User: How does this starting design sit on its target, a bacterial HigA family antidote protein from an addiction module?

Target: MNEMKTVSTLISPIHPGEILSEDFLEAMGISQNRLAKDIHVPEMLIKKIVRGKKPISDDIALRLGRYFGMSPEFWTGLQIHYDLAVAEDEFDQNIRPVAA

Starting binder: PSLSEIIFRVFKKFDRRYEEENGEPLVEIDSAEEFVAVVRENGIPALGRVLNSYFSGLSLEDLQ

A model of the two together, with the target as the first chain:
Amino acid sequence: MNEMKTVSTLISPIHPGEILSEDFLEAMGISQNRLAKDIHVPEMLIKKIVRGKKPISDDIALRLGRYFGMSPEFWTGLQIHYDLAVAEDEFDQNIRPVAA
Amino acid sequence: PSLSEIIFRVFKKFDRRYEEENGEPLVEIDSAEEFVAVVRENGIPALGRVLNSYFSGLSLEDLQ
Repeated sequence: MNEMKTVSTLISPIHPGEILSEDFLEAMGISQNRLAKDIHVPEMLIKKIVRGKKPISDDIALRLGRYFGMSPEFWTGLQIHYDLAVAEDEFDQNIRPVAA
Repeated sequence: PSLSEIIFRVFKKFDRRYEEENGEPLVEIDSAEEFVAVVRENGIPALGRVLNSYFSGLSLEDLQ
């Protein structure tokens, strides 16, 4: 294969906050307020994450990993791909690859 | 719903988004049971080049 596109550009970005809200909280019947209380963060932080206004930090990924019983890397991985997709959309530099 | 069912739904959200934007799905996995079986037997790379990177942080323990 000679296509060298980054994985993050093959799909329109999905913010991990949307995944948290729609696929975890709504599915489990857990309110944003209850999540915030249970993982010991301000509710406004959860609201901003769900609305796509703040990233899932490593600290939040650790808290969510403990809360849902899963690898925190699930969350940081989703965030990295989102961040790269957004950055690439704004990227305007012309950089040539180094010669093989 | 179990954690593995939730993770499968997330997988299908990305697969569906890819299909909408590219005209065909990346993989043909249609149930949470199939998803878990494929990942357990073949690892994350079995999810295809686009989706395996999105799920590279997933461990087999997450699918219990």

Advisor: The 64-residue minibinder leans on its first and third helices. In the first, Ile6, Val10 and Phe14 cover a hydrophobic stretch that includes target Ile19, Phe24 and Leu78, while Lys13 pairs with target Glu18, Glu22 and Asp23. Binder Arg17, Glu21 and Asn22 hydrogen-bond along target Leu10 to Ser12. In the third helix, Val50, Tyr54 and Phe55 meet target Val7, His81 and Phe74. All structures here are computed, so every binding effect is a prediction rather than a measurement.

User: Is binding lower or higher after changing the binder's lysine 13 to methionine and asparagine 22 to glutamine?

Advisor: Neither; it is predicted to be essentially the same. Met13 gives up the salt bridges but lies against target Ile14, Glu18, Ile19 and Glu22, so packing may compensate. Gln22 keeps the hydrogen bond to the target's Leu10 backbone. The starting design remains the incumbent.

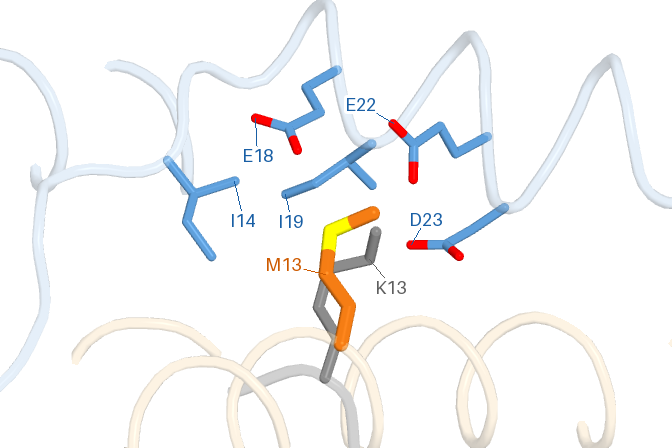
Lysine 13 to methionine near target Glu18, Glu22 and Asp23, with the old side chain gray, the new one orange and target residues blue. The close-ups each come from a single predicted structure, whose polar contacts are dashed; some don't hold up in repeat predictions, and the text doesn't count them.

User: Consider isoleucine 6 to serine with tyrosine 18 to alanine. Does that raise, lower or preserve binding?

Advisor: It raises predicted binding, and this variant becomes the incumbent. Ile6 rested on target Asp23, Phe24 and Met28. Ser6 still touches Phe24 and hydrogen-bonds to the Asp23 backbone, while binder Arg9 gains a salt bridge to Asp23. A small polar residue may suit this acidic edge, though Ala18, still against target Ile11, could also contribute.

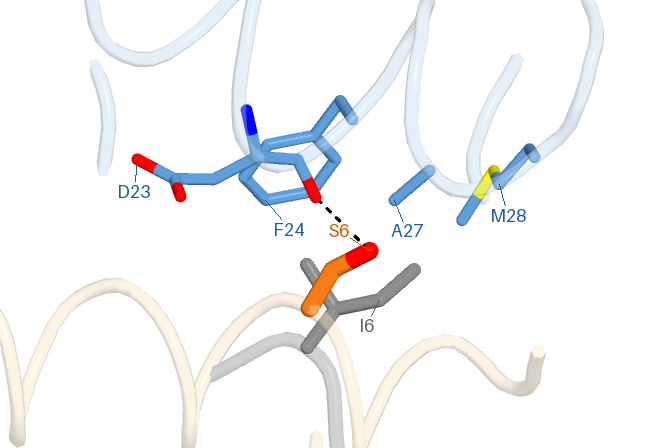
Isoleucine 6 to serine beside target Asp23, Phe24 and Met28.

User: How would valine 50 to tyrosine and tyrosine 54 to glycine change engagement with the target?

Advisor: They weaken modelled engagement, so the incumbent stays. Val50 touched target Ile11, whereas Tyr50 finds no lasting partner. Gly54 has no side chain to replace the ring lying against target Val7, Ile11 and His81. The third helix probably loses hydrophobic grip at both places.

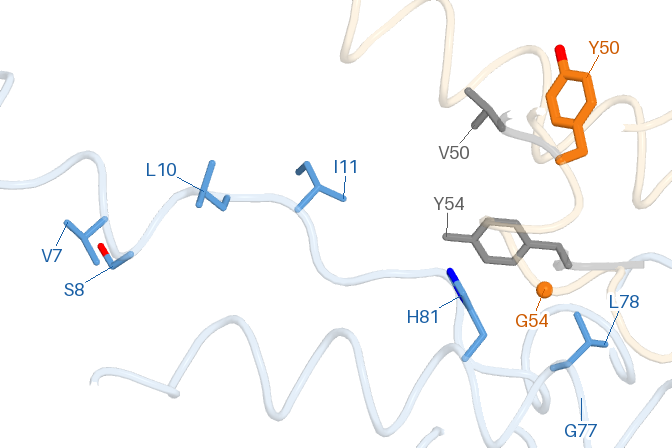
Valine 50 to tyrosine and tyrosine 54 to glycine near target Val7, Ile11 and His81.

User: Is a variant with serine 53 to glutamine and serine 59 to lysine worth synthesizing for tighter binding?

Advisor: Probably not; predicted binding looks unchanged, and the incumbent stays. Binder residue 53 bonds to target His81 through its backbone either way. Lys59 exchanges a hydrogen bond to target Ser71 for packing there and a salt bridge to Glu73, apparently an even trade.

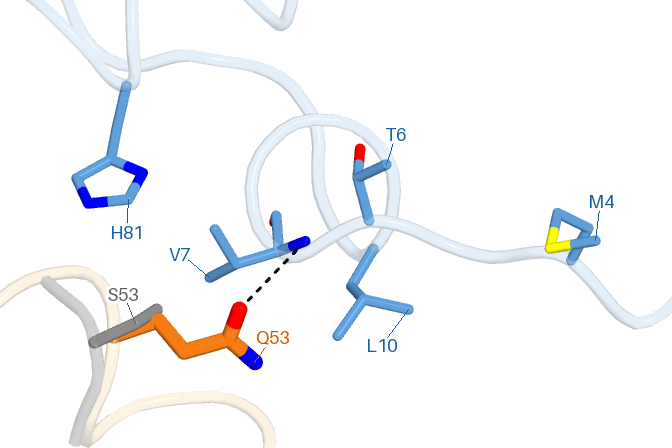
Serine 53 to glutamine near target Val7 and His81.

User: Do serine 6 to valine and valine 10 to leucine leave the target bound more firmly than the incumbent does?

Advisor: No, less firmly in the prediction, so neither is kept. Leu10 touches the same target residues as valine: Ile19, Asp23 and Phe74. Val6 reaches target Met28 but has no hydroxyl for the Asp23 backbone, and binder Arg9 loses its salt bridge. Those polar losses may outweigh the added packing.

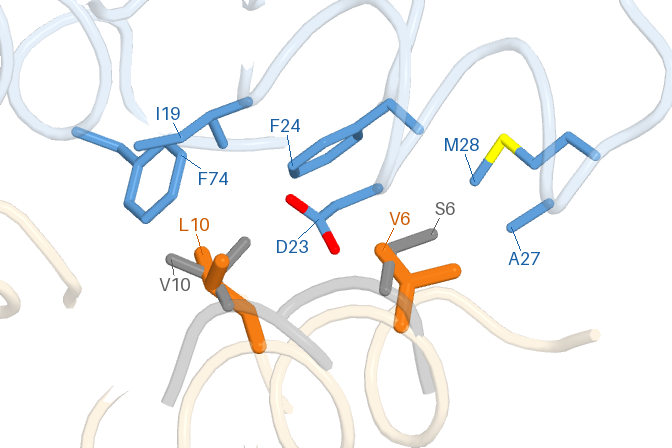
Serine 6 to valine and valine 10 to leucine near target Ile19, Asp23 and Phe24.

User: Is binding lower or higher after serine 6 to isoleucine and serine 53 to alanine?

Advisor: Lower, as modelled, and the incumbent holds. Ala53 keeps its backbone bond to target His81 and adds contact with Val7. Ile6 recovers its original packing, but the hydrogen bond and Arg9 salt bridge to target Asp23 vanish again. The repetition suggests that serine suits position 6 better than a branched hydrophobic residue.

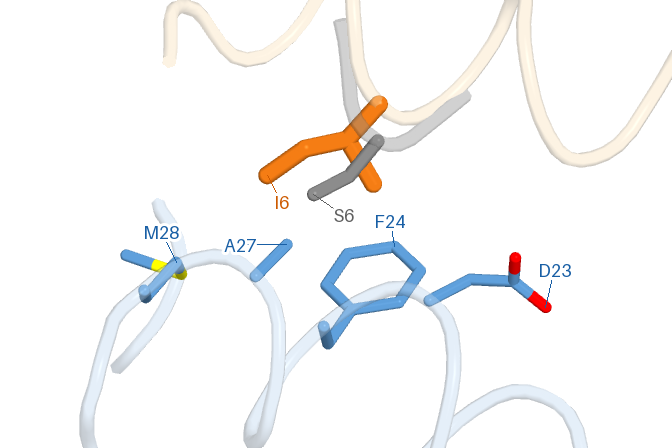
Serine 6 to isoleucine beside target Asp23, Phe24 and Met28.

User: Consider phenylalanine 14 to valine with serine 53 to glutamine. Is binding raised, lowered or preserved?

Advisor: It is predicted to rise, making this the incumbent. Val14 only grazes the target, where phenylalanine covered Ile14, Ile19 and Leu78. Gln53 lies against target Val7 and His81, and binder Arg17 gains a salt bridge to Glu18. Removing the ring may let neighbors settle closer, since Gln53 brought no gain alongside Lys59, but neither change is tested alone.

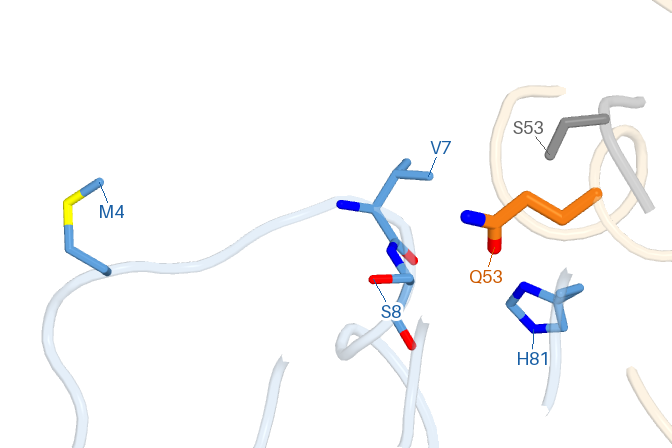
Serine 53 to glutamine beside target Met4, Val7 and His81.

User: How would proline 1 to lysine and lysine 13 to glutamate affect engagement?

Advisor: They weaken predicted engagement sharply and are dropped. No reliable binding arrangement emerges. Binder Pro1 touched target Met28, and Lys13 faced Glu18, Glu22 and Asp23. Putting a negative charge among those carboxylates plausibly causes repulsion.

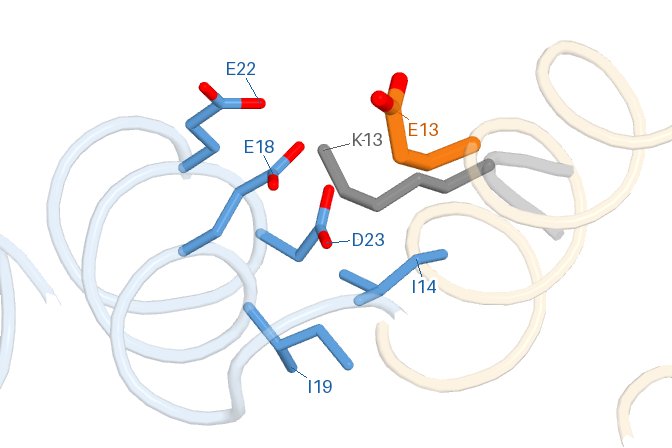
Lysine 13 to glutamate, laid onto the earlier design's pose, near target Glu18, Glu22 and Asp23.

User: Is arginine 17 to phenylalanine with glutamate 21 to tryptophan worth making?

Advisor: No, it is expected to bind far worse, so the incumbent stands. Arg17 bonded to the target backbone at Ser12 and Pro13 and paired with Glu18, while Glu21 bonded to Ser12. Phe17 merely brushes Ser12, and Trp21 only rests on Ile11. This loop's exposed polar groups seem to need partners that these rings don't supply.

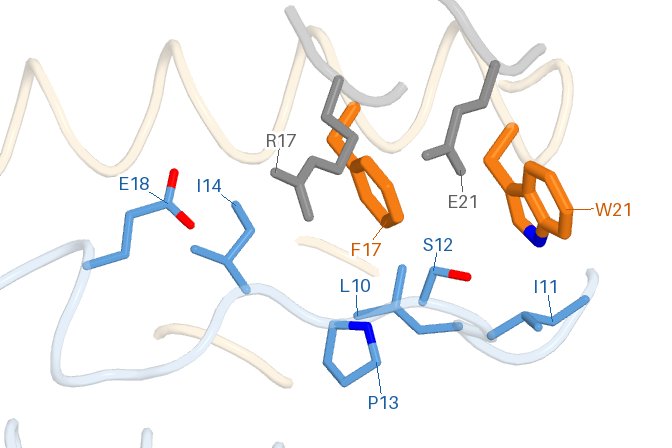
Arginine 17 to phenylalanine and glutamate 21 to tryptophan along target Ile11, Ser12 and Pro13.

User: I'm curious whether tyrosine 54 to tryptophan and leucine 58 to methionine hold the target more firmly.

Advisor: No, much less firmly by prediction, and both are discarded. In the incumbent, Tyr54 hydrogen-bonds to target His81 and the Ile14 backbone. Trp54 still packs against Ile14 and Leu78 but makes neither bond, and Met58 largely loses leucine's contact with target Phe74. Position 54 appears to need more than aromatic bulk.

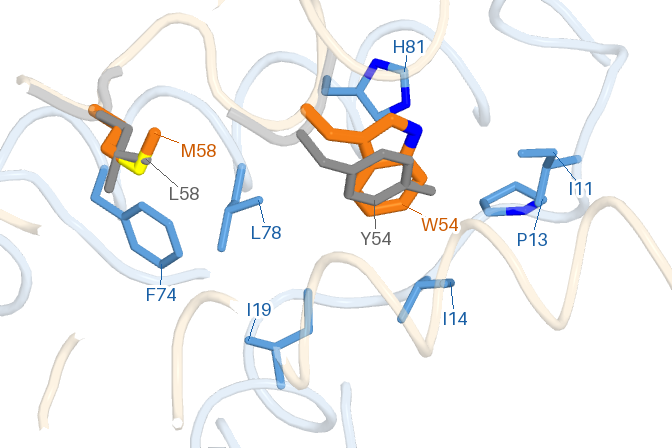
Tyrosine 54 to tryptophan and leucine 58 to methionine near target Ile14, Phe74 and His81.

User: Is binding lower or higher after serine 6 to glycine and lysine 13 to valine?

Advisor: Far lower in the prediction, with no dependable placement, so the incumbent stays. Glycine removes the hydroxyl that bonded to target Asp23 and may loosen the helix. Valine has neither lysine's charge nor methionine's reach toward the target's acidic cluster.

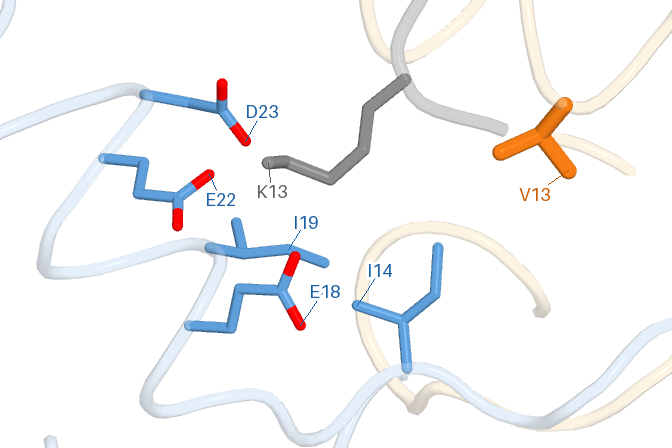
Lysine 13 to valine, laid onto the earlier design's pose, near target Ile14, Glu18 and Asp23.

User: Consider leucine 3 to phenylalanine with arginine 9 to methionine. What happens to binding?

Advisor: Computed binding falls steeply, the pose becomes uncertain, and neither change is kept. Leu3 fitted against target Phe24 and Met70, where a ring may be too large. Arg9 lay over target Asp23 and Ala27, and methionine removes a positive charge beside that acid. Either could be responsible.

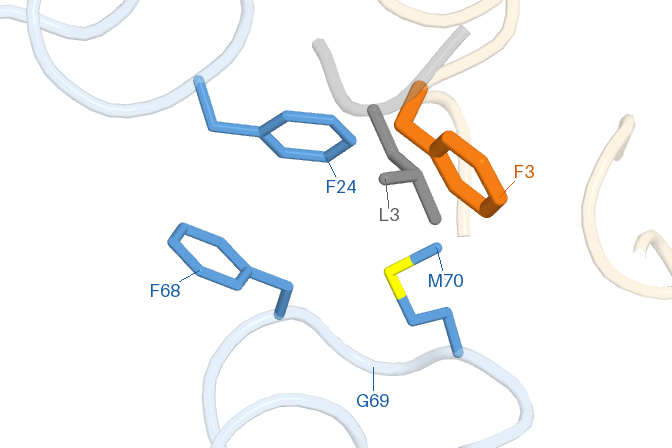
Leucine 3 to phenylalanine near target Phe24, Phe68 and Met70.

User: How would proline 1 to phenylalanine and phenylalanine 55 to leucine change engagement?

Advisor: They weaken it in the model, leaving the incumbent in place. Phe1 adds target Ala27 to proline's contact with Met28, but Leu55 scarcely reaches target Phe74. Losing that ring-to-ring contact may cost more than the terminus gains.

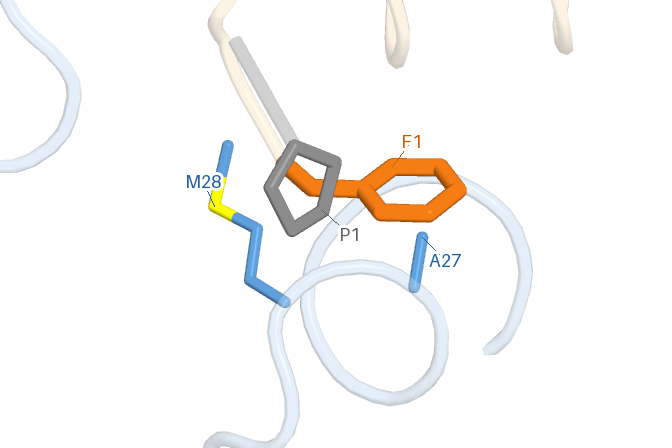
Proline 1 to phenylalanine beside target Ala27 and Met28.

User: Is arginine 9 to lysine with valine 10 to arginine worth synthesizing?

Advisor: No, it is predicted to bind much worse, with no trustworthy pose, and is set aside. Lys9 preserves the charge near target Asp23. Val10, however, sat against target Ile19 and Asp23, and a long charged side chain probably fits that partly hydrophobic spot poorly.

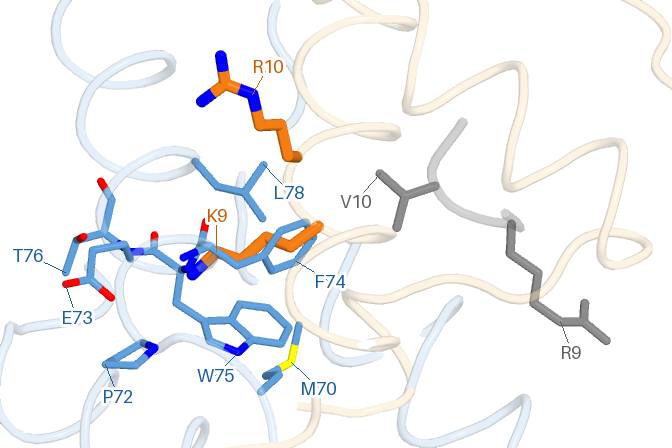
Arginine 9 to lysine and valine 10 to arginine, laid onto the earlier design's pose, with target Met70, Glu73 and Phe74.

User: Would lysine 13 to methionine and glutamate 21 to leucine bind the target more firmly?

Advisor: No, far less firmly as predicted, and the incumbent remains. The model finds no convincing pose once the salt bridges to the target's acidic cluster and the hydrogen bonds to its Ser12 are both removed. Met13 was tolerated earlier, so losing Glu21 may be decisive, although the surrounding design also differs now.

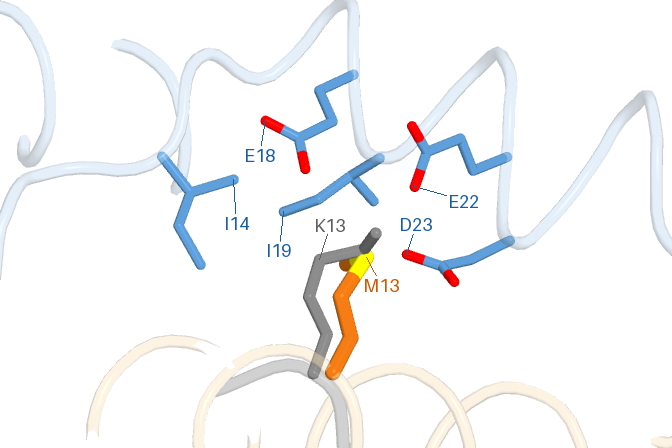
Lysine 13 to methionine, laid onto the earlier design's pose, near target Glu18, Glu22 and Asp23.

User: Is binding lower or higher after glutamine 53 to methionine and phenylalanine 55 to leucine?

Advisor: Lower, by prediction, so both are dropped. Met53 keeps target His81 but loses Val7, and Leu55 again falls short of Phe74. Both variants carrying Leu55 decline, which points toward a preference for phenylalanine there.

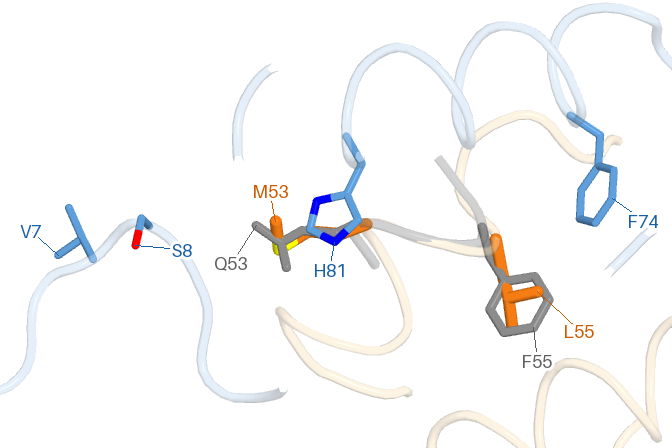
Glutamine 53 to methionine and phenylalanine 55 to leucine near target Val7, Phe74 and His81.

User: Consider alanine 18 to tyrosine with glutamate 61 to serine. Does that raise, lower or preserve binding?

Advisor: It raises predicted binding and gives a new incumbent. Tyr18 restores packing on target Ile11, which alanine hardly reached. Binder Arg9 and Arg49 gain backbone hydrogen bonds to target Glu22 and Lys5. Residue 61 has no stable contact either way, so contacts don't explain its role, though shedding negative charge might help against this acidic target.

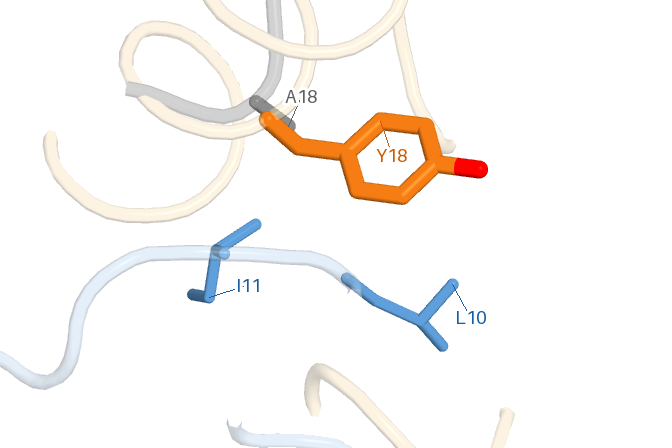
Alanine 18 to tyrosine beside target Leu10 and Ile11.

User: How would valine 10 to threonine and glutamate 21 to alanine change engagement?

Advisor: They weaken computed engagement and are not kept. Thr10 stays on target Ile19 and hydrogen-bonds to Asp23, but binder Arg9 loses its salt bridge to that residue. Ala21 gives up the bonds to target Ser12, adding to the evidence that glutamate matters here.

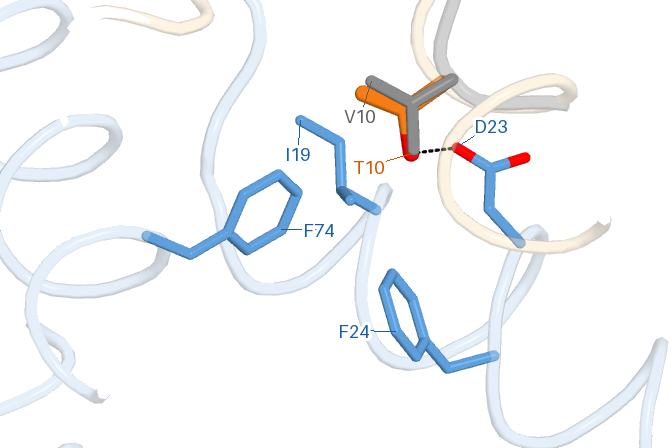
Valine 10 to threonine near target Ile19 and Asp23.

User: Is asparagine 22 to aspartate with phenylalanine 55 to tyrosine worth making?

Advisor: No, its predicted binding is far worse, and the incumbent stays. Tyr55 still meets target Phe74, but Asp22 loses the hydrogen bond to the target's Leu10 backbone. Asparagine and the tolerated glutamine can both donate such a bond, whereas aspartate cannot. That is a plausible cause, though the added hydroxyl at 55 may contribute.

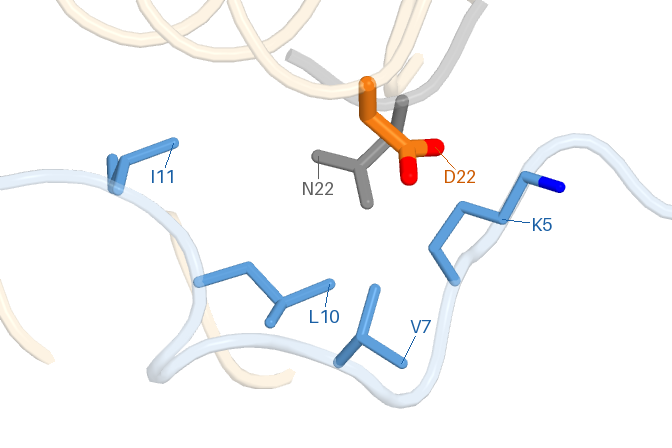
Asparagine 22 to aspartate near target Lys5, Val7 and Leu10.

User: Which design is best overall, and what does this target want?

Advisor: The best carries isoleucine 6 to serine, phenylalanine 14 to valine, serine 53 to glutamine and glutamate 61 to serine, with Tyr18 restored. It is predicted to bind far better than the start, with a confidently modelled interface.

Final binder: PSLSESIFRVFKKVDRRYEEENGEPLVEIDSAEEFVAVVRENGIPALGRVLNQYFSGLSLSDLQ

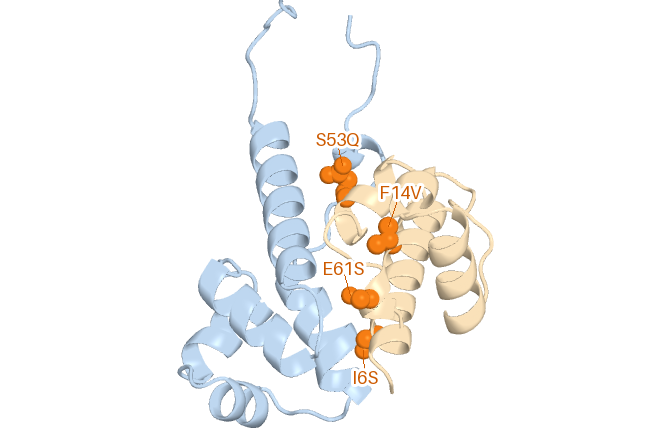
The whole final complex, target pale blue and binder pale orange, with side chains that differ from the start as orange spheres.

The predictions favor polar partners along the binder's first helix: Ser6, Arg9 and Lys13 for the target's acidic Glu18, Glu22 and Asp23, then Arg17, Glu21 and an amide at 22 for its Leu10 to Pro13 loop. Among them, they favor modest hydrophobic residues at 3, 10 and 14, and Tyr18 against target Ile11.

On the other side, they favor Val50 and Gln53 against target Val7, Tyr54 both packing and hydrogen-bonding at Ile14 and His81, and Phe55 and Leu58 against Phe74.

Since changes come in pairs, individual roles remain inferences. Still, the predictions argue against acids at binder positions 13 or 22, arginine at 10, branched hydrophobic residues at 6, leucine at 55, and trading the hydrogen bonds at 17, 21 or 54 for bulk.